The sulfur carrier subunit of molybdopterin synthase from Glomeromycetes poses a mixed chemical problem. Nonpolar side chains on its strands lie near an acidic loop and exposed backbone groups, so a binder must cover a greasy surface while replacing the hydrogen bonds that nearby polar atoms make with water.

Target: MSKEITILYFATARDATNVSSEKISLPSQSMSMSLKDLTDLLKKRHEKLVPVLETSLYAINMEYVECDYQSILVKEGDEVAIIPPVSGG

Starting nanobody: EVQLVESGGGLVKPGGSLRLSCAASGFTFEVFSSAWFRQAPGKEREFVSKIYQSGSTYYADSVKGRFTISRDNAKNSLYLQMNSLRAEDTAVYYCARWEMYGYIAYLIWGQGTLVTVSS

Backbone model:
Amino acid sequence: MSKEITILYFATARDATNVSSEKISLPSQSMSMSLKDLTDLLKKRHEKLVPVLETSLYAINMEYVECDYQSILVKEGDEVAIIPPVSGG
Amino acid sequence: EVQLVESGGGLVKPGGSLRLSCAASGFTFEVFSSAWFRQAPGKEREFVSKIYQSGSTYYADSVKGRFTISRDNAKNSLYLQMNSLRAEDTAVYYCARWEMYGYIAYLIWGQGTLVTVSS
């Protein structure tokens, strides 16, 4: 059984990846990965996402991340939303 | 009514320092993630630095080690300390705050303050 997390892409993040969602497998033998490592993986997979992520908010299981994400862990079954600010004009 | 008012911009020589301020009304910085952006003539507005609700900070690579973002909750103000300024730092600097409605986020902007780095 694969160990996966689900990424949701909103607004310009969806434009940058051309999908609204994606499943990411956890590293072998791991039950979790850091949000920093996930971010690095997503940047490598989706080059156009790099500038978008700098101003994006994260939400894990519908709760916004309100701190430095470097140490936050995401685990199997988690849903991570990437929410860039929408352009007001 | 939510307002953000920047101040502290001016003319400074390369290598110099400036401290920008942003006074908020209608909300408190303590409860929102906030940021500084800048826009050079003829360029798109770009991210400079942010401070999370928790007080954690993040910097664009181009300003790391030179700029420091901070927040004073008692004065309801956001600051950007800019050291070792370079000509490429010339821009209008904007204070901003994220606002969220479900999975939709917006930036609320101030009017900007001009920083000119020139000999």
């Amino acid at each position: 059984m694969s160990k996966e997390i689900t990424i949701l892409y909103f607004a310009t993040a969806r434009d940058a990846t051309n999908v609204s969602s994606e499943k990411i497998s956890l590293p072998s033998q791991s039950m979790s990965m850091s949000l920093k490592d996930l971010t690095d993986l997503l940047k490598k997979r989706h080059e156009k996402l790099v500038p978008v992520l700098e101003t994006s908010l994260y939400a894990i299981n519908m709760e916004y991340v309100e701190c430095d994400y470097q140490s936050i862990l995401v685990k199997e079954g988690d849903e991570v939303a990437i929410i860039p600010p929408v352009s007001g004009g | 009514e939510v307002q953000l008012v920047e101040s502290g911009g001016g003319l400074v020589k390369p290598g110099g320092s400036l401290r920008l301020s942003c006074a908020a009304s209608g909300f408190t910085f303590e409860v929102f993630s906030s940021a500084w952006f800048r826009q050079a003539p003829g360029k798109e507005r770009e991210f400079v630095s942010k401070i999370y609700q928790s007080g954690s900070t993040y910097y664009a690579d181009s300003v790391k080690g030179r700029f420091t973002i901070s927040r004073d909750n008692a004065k309801n103000s956001l600051y950007l300390q800019m050291n070792s300024l370079r000509a490429e730092d010339t821009a209008v600097y904007y204070c901003a705050r994220w606002e969220m409605y479900g999975y939709i986020a917006y930036l609320i902007w101030g009017q900007g303050t001009l920083v000119t780095v020139s000999s």

Both chains are numbered sequentially, without an antibody numbering scheme. Every structure here is predicted, and every effect is computed from the modelled interface rather than measured. Each mutant is compared with the parent, the best design so far.

## Mutant 1: S54N/S56V

Problem: How does S54N/S56V, in CDR2, look for binding?

Solution: Poor; predicted binding deteriorates. Binder S54 makes a backbone-to-backbone hydrogen bond with target E66, which N54 loses while resting against C67 and D68. V56 touches target D68 as the serine does. The missing bond is a plausible cause, though either substitution could be responsible. The starting design remains the parent.

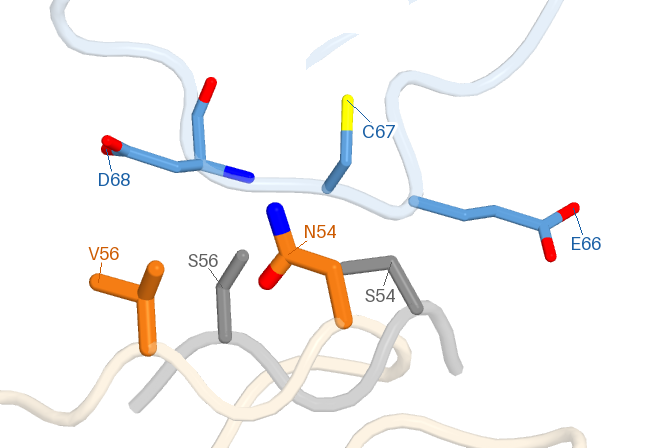
S54N/S56V beside target E66, C67 and D68, with old side chains gray, new ones orange and target residues blue. Dashes in these pictures mark polar contacts in a single prediction; the text counts only contacts that most of the models share.

## Mutant 2: W98Y

Problem: How does W98Y, in CDR3, alter recognition of the target?

Solution: Predicted recognition improves. Tyrosine keeps tryptophan's hydrogen bond to the target's T55 backbone and its packing against T55 and L57, and also reaches P85. Binder K50 gains a bond to the backbone of target S56, while the binder's own S56 meets target C67. The smaller ring may let the surfaces settle together. This mutant becomes the parent.

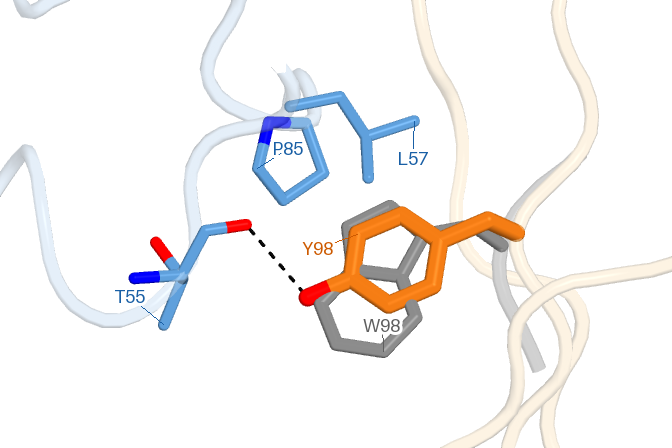
W98Y with target T55, L57 and P85.

## Mutant 3: K50Y/M100W

Problem: Would K50Y/M100W be worth keeping for binding?

Solution: No, predicted binding declines sharply. In the parent, K50 in CDR2 bonds to the backbone of target E54 and S56, and M100 in CDR3 lies against target L57 and Y64. The mutant cannot be placed reliably on the target. Bulky rings may fit poorly where these flexible chains sit.

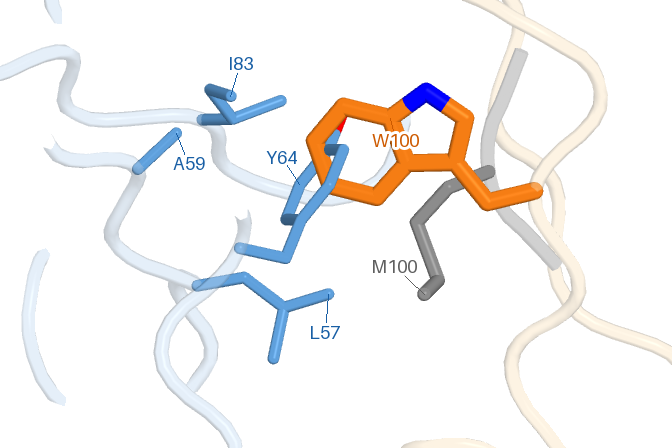
M100W laid onto the parent's pose, with target L57, A59, Y64 and I83.

## Mutant 4: Y106T

Problem: Does binding get worse or better with Y106T, in CDR3?

Solution: Most likely neither, according to the prediction. Tyrosine rests on target V86, whereas threonine only grazes P85 and V86. The ring's contact therefore seems dispensable. The parent stays as it is.

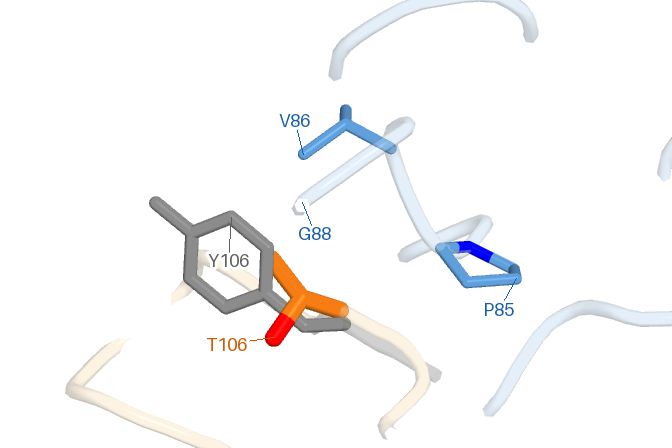
Y106T near target P85, V86 and G88.

## Mutant 5: S56I/Y58R/G102S/Y106I

Problem: Does the nanobody bind better with S56I/Y58R/G102S/Y106I?

Solution: No, it is predicted to bind far worse, and no dependable complex emerges. In the parent's CDR2, S56 bonds to the backbone of target D68 and Y58 touches target E54. In CDR3, the G102 backbone bonds to target Y64 and Y106 meets target V86. Losing the serine hydroxyl or glycine's backbone freedom could matter, but the effects cannot be separated.

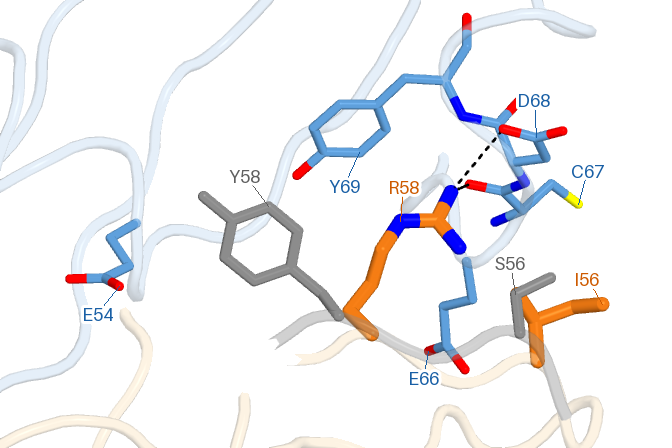
S56I/Y58R with target E54, E66, C67, D68 and Y69.

## Mutant 6: K50D/Y106R

Problem: How does K50D/Y106R look for binding?

Solution: Very poor; predicted binding deteriorates greatly, leaving the binder's placement uncertain. Aspartate cannot donate lysine's hydrogen bonds to the backbone of target E54 and S56, and it brings negative charge toward an acidic surface. That makes K50D the likelier cause, although arginine beside target V86 may also contribute.

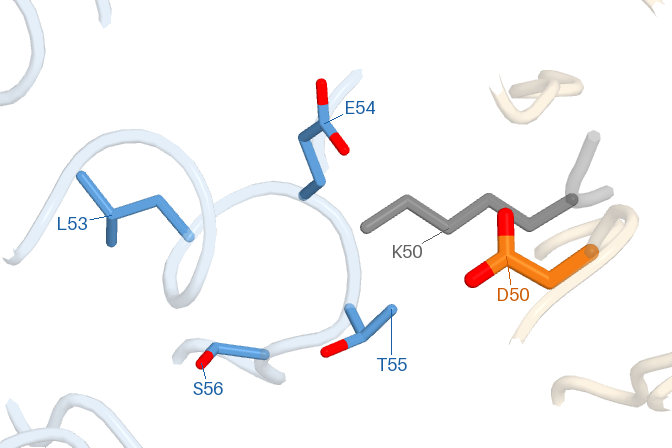
K50D with target L53, E54, T55 and S56.

## Mutant 7: Y52L/M100L/Y101E/Y106T

Problem: How does Y52L/M100L/Y101E/Y106T alter recognition?

Solution: Modelled recognition improves. In CDR2, Y52 lies along target E66, C67 and D68, whereas L52 meets E66 and Y69. Binder K50 gains a hydrogen bond to target Y69. Binder Y58 leaves target E54 to bond with D68 and the Y69 backbone, and binder S56 loses touch with target C67.

In CDR3, L100 keeps methionine's contacts with target L57 and Y64, position 101 has no consistent partner before or after, and T106 only brushes the target. A smaller residue at 52 may make room for the new hydrogen bonds, but it is not tested alone. All four substitutions pass into the new parent.

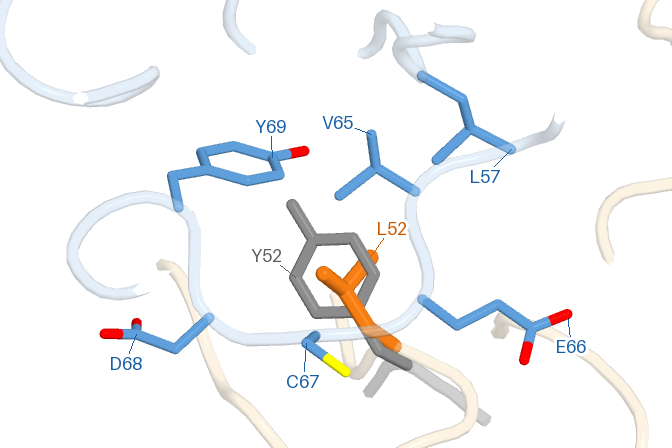
Y52L with target L57 and V65 through Y69.

## Mutant 8: Q53R/L107Q

Problem: If Q53R/L107Q were adopted, would it be worth keeping?

Solution: No, computed binding declines steeply. R53 in CDR2 keeps glutamine's contact with target E66 and adds a salt bridge, while binder S56 loses its packing against target D68. Q107 in CDR3 still meets target P85, but offers a polar amide to a nonpolar ring. That mismatch may be costly, and an exposed salt bridge often contributes little, though neither substitution is isolated.

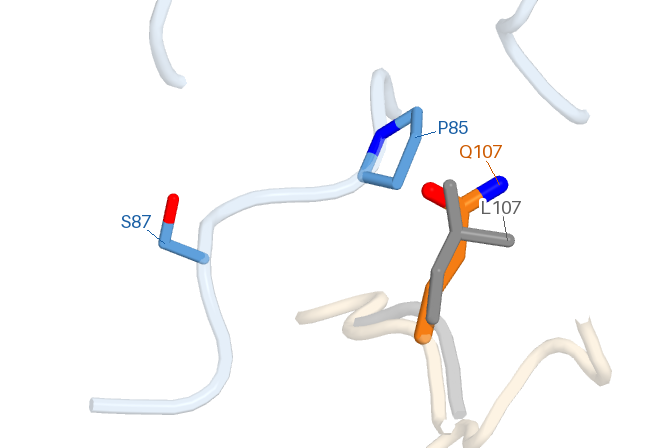
L107Q beside target P85 and S87.

## Mutant 9: Q53H/Y98M/L100K/I104F

Problem: Is binding worse or better with Q53H/Y98M/L100K/I104F?

Solution: Much worse, by prediction, with no trustworthy pose. Y98M removes the ring and hydroxyl of a residue that bonds to target T55 and touches L57 and P85. L100K puts a charge where leucine covers target L57 and Y64. Either could hurt, as could changing Q53 beside target E66 or enlarging I104, which only skims the target.

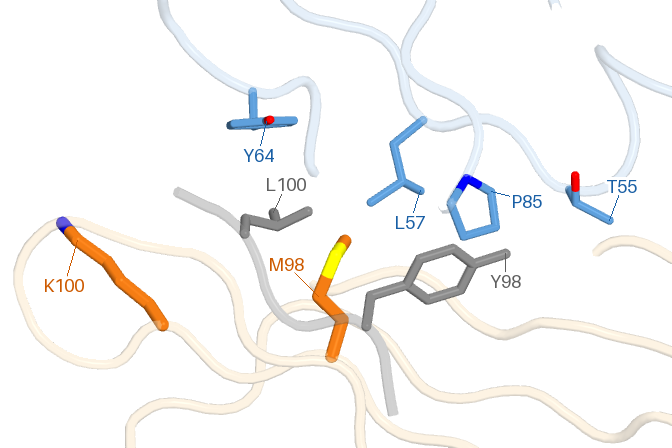
Y98M/L100K laid onto the parent's pose, with target T55, L57, Y64 and P85.

## Mutant 10: S56H

Problem: Does the nanobody bind better with S56H?

Solution: No, predicted binding is worse. Binder S56 both touches target D68 and hydrogen-bonds to its backbone. Histidine keeps the contact but loses the bond, which suggests that a short hydroxyl side chain suits this backbone better than a larger ring does.

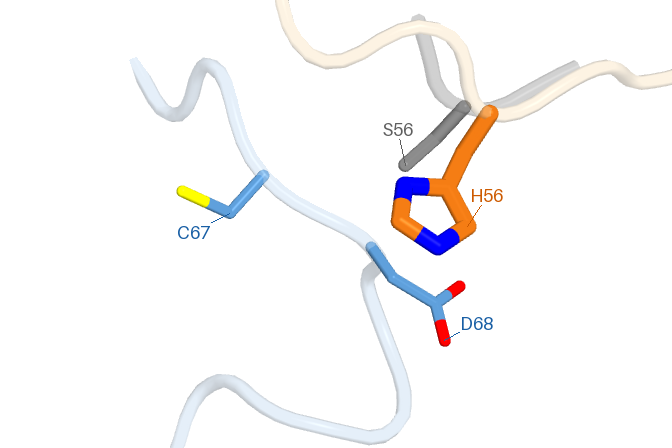
S56H beside target C67 and D68.

## Mutant 11: V31S/S33T

Problem: How does V31S/S33T, in CDR1, look for binding?

Solution: Promising: predicted binding improves. The contacts do not explain why, since position 31 has no steady partner in either design and position 33 touches target L57 in both. Threonine's extra methyl may fit the leucine more snugly, or serine may suit an exposed position. Both substitutions join the parent.

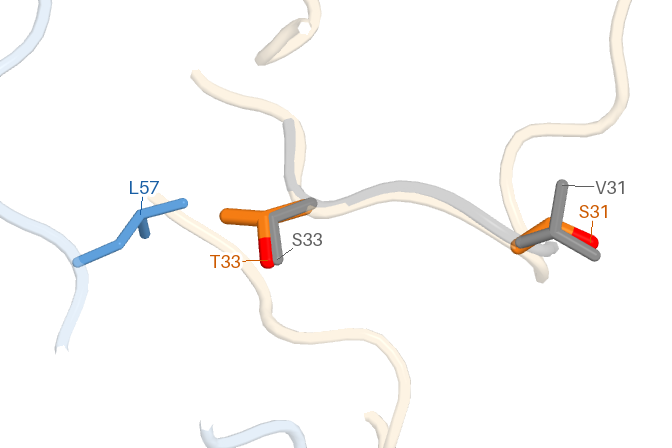
V31S/S33T with target L57.

## Mutant 12: S54D/Y103F/I104V/L107F

Problem: What does S54D/Y103F/I104V/L107F do to recognition?

Solution: Predicted recognition worsens greatly. Y103 in CDR3 spans target F10, M62, A81 and I83, while F103 retains only M62 and I83. V104 rests on target V86, and F107 stays on target P85. D54 preserves the backbone pairing with target E66 and bonds to the D68 backbone, but places a negative charge near both acids. Reduced nonpolar coverage and charge repulsion are both plausible causes.

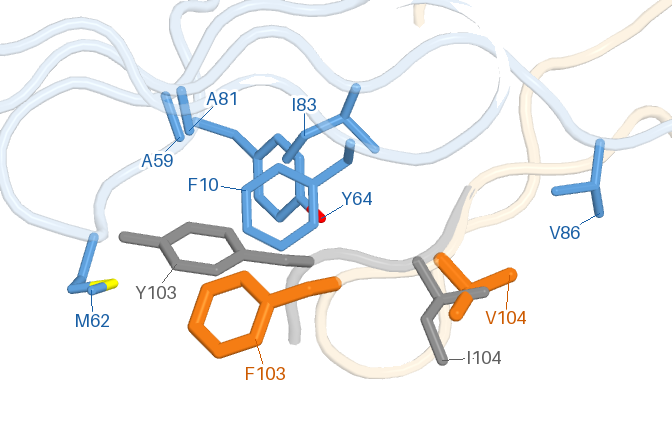
Y103F/I104V with target F10, A59, M62, Y64, A81, I83 and V86.

## Mutant 13: Y58W/L100M

Problem: Would Y58W/L100M be worth keeping for binding?

Solution: No, modelled binding declines. Binder W58 still lies against target Y69 but lacks tyrosine's hydrogen bonds to D68 and the Y69 backbone. Binder K50 and L52 also lose hold of target Y69. M100 touches target L57 and Y64 just as leucine does, so suspicion falls mainly on position 58.

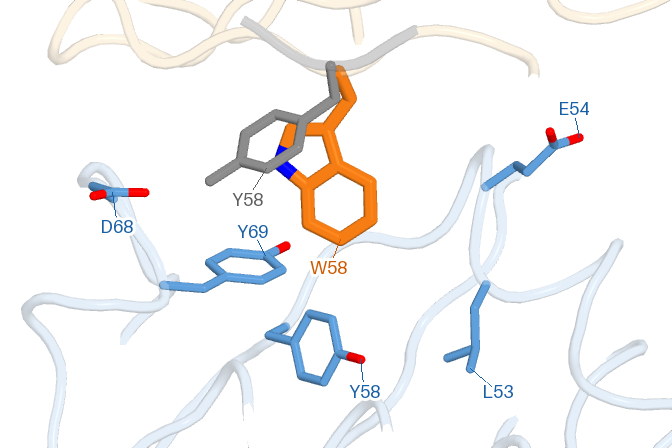
Binder Y58W with the target's L53, E54, Y58, D68 and Y69.

## Mutant 14: L52Y/Q53R/Y98W/T106Y

Problem: Does binding get worse or better with L52Y/Q53R/Y98W/T106Y?

Solution: It is expected to get far worse. Y52 loses leucine's contact with target Y69, and W98 keeps target L57 but gives up T55 and P85. R53 touches target E66 without a salt bridge, and Y106 regains target V86. The bonds from binder K50 to target Y69 and binder Y58 to target D68 disappear, as does binder T33's contact with target L57. The larger rings may be displacing their neighbours.

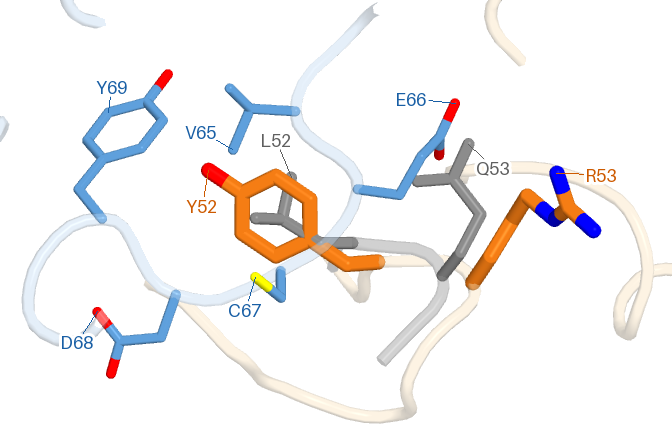
L52Y/Q53R with target V65 through Y69.

## Mutant 15: L52Y/Y98W/L100M/E101Y

Problem: Does the nanobody bind better with L52Y/Y98W/L100M/E101Y?

Solution: No, restoring these starting residues makes predicted binding far worse. Y52 touches only target C67, and W98 loses target P85, while contacts at 100 and 101 are unchanged. Binder K50 loses its bonds to target S56 and Y69, and binder T33 leaves target L57. A new bond from binder Y103 to the target's M62 backbone does not compensate. As in mutant 14, bulk at 52 and 98 is a likely, though unproven, cause.

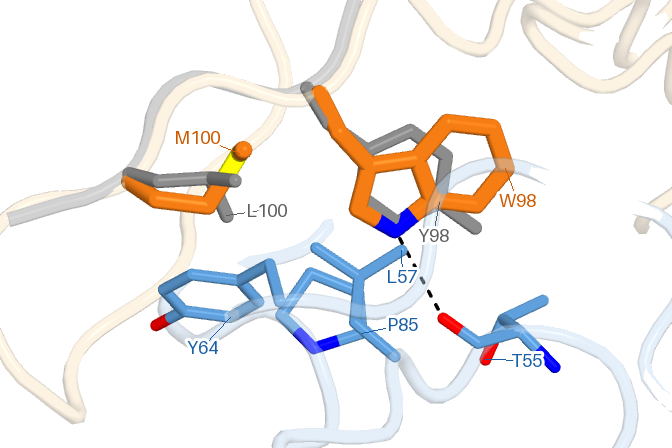
Y98W/L100M with target T55, L57, Y64 and P85.

## Mutant 16: K50S

Problem: How does K50S look for binding?

Solution: Very poor; computed binding deteriorates sharply. Lysine bonds to target Y69 and the backbone of target E54 and S56, whereas serine makes no lasting contact. Binder L52 also leaves target Y69, and binder Y98 stops packing against target T55. This single substitution shows the importance of K50, probably for its reach and its ammonium group, and fits the results of mutants 3 and 6.

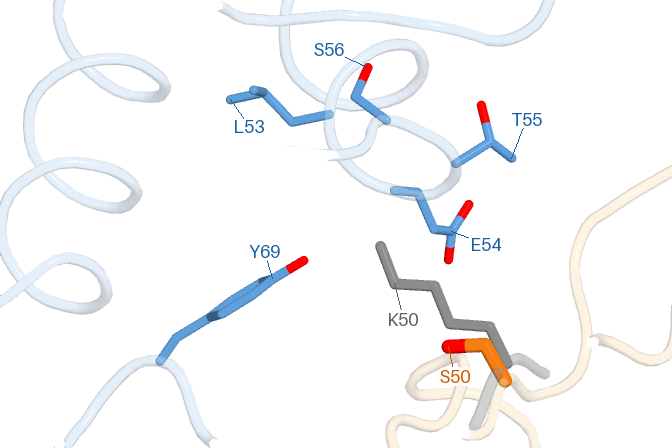
K50S with target L53, E54, T55, S56 and Y69.

## Mutant 17: Y58L

Problem: How does Y58L alter recognition of the target?

Solution: Predicted recognition worsens. Leucine preserves the packing against target Y69 but cannot make tyrosine's hydrogen bonds to D68 and the Y69 backbone. Binder K50 again loses its bond to target Y69. Tryptophan shows the same losses, so the tyrosine hydroxyl appears to matter beyond simple coverage. The parent is retained.

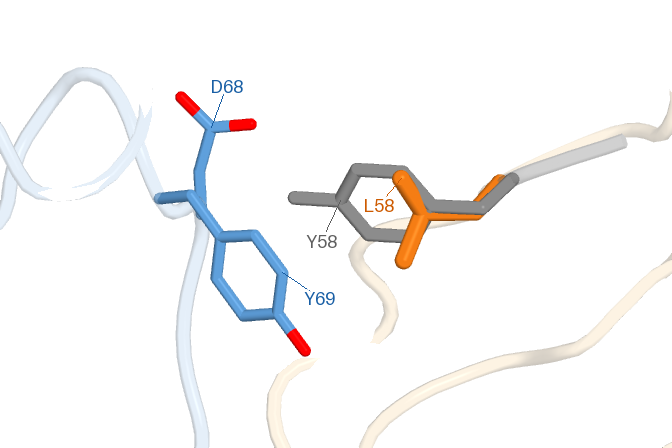
Y58L beside target D68 and Y69.

## What the target wants

The best design is mutant 11, which is predicted to bind far better than the start and carries V31S/S33T/Y52L/W98Y/M100L/Y101E/Y106T.

Final sequence: EVQLVESGGGLVKPGGSLRLSCAASGFTFESFTSAWFRQAPGKEREFVSKILQSGSTYYADSVKGRFTISRDNAKNSLYLQMNSLRAEDTAVYYCARYELEGYIATLIWGQGTLVTVSS

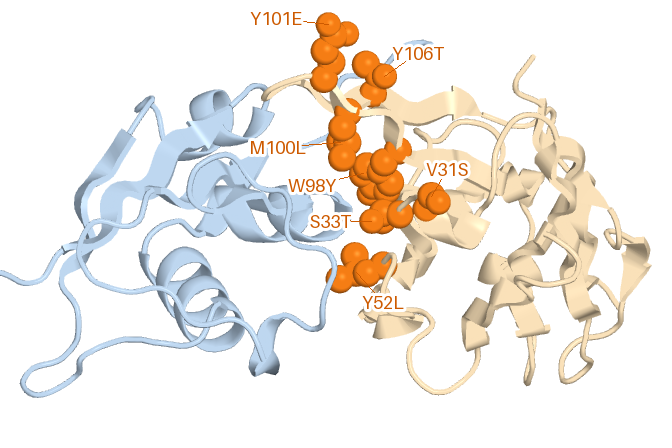
The final complex, with the target pale blue, the binder pale orange and side chains that differ from the start as orange spheres.

In CDR2, the predictions favor precisely placed hydrogen bonds. Binder K50 reaches target E54, S56 and Y69, binder Y58 engages target D68 and Y69, and serines at binder positions 54 and 56 meet the backbone of target E66 and D68. Leucine at 52 accompanies this network better than tyrosine, although it is only tested in combination.

Elsewhere they favor moderately sized, largely nonpolar side chains: Y98 against target T55, L57 and P85, L100 against target L57 and Y64, Y103 across target F10, M62, A81 and I83, and L107 on target P85. Binder T33 adds cover on target L57, framework F37 and F47 meet target T55, and the backbones of binder G102 and A105 bond to target Y64 and V86, respectively. Binder positions 31, 101 and 106 make little direct contact.

The predictions argue most directly against replacing binder K50 or removing the hydroxyls at 56 and 58, and they prefer tyrosine to tryptophan at 98. Combined mutants also suggest avoiding charged or polar replacements at 100 and 107. Overall, they favor preserving hydrogen bonds to the target's backbone over adding bulk or a salt bridge.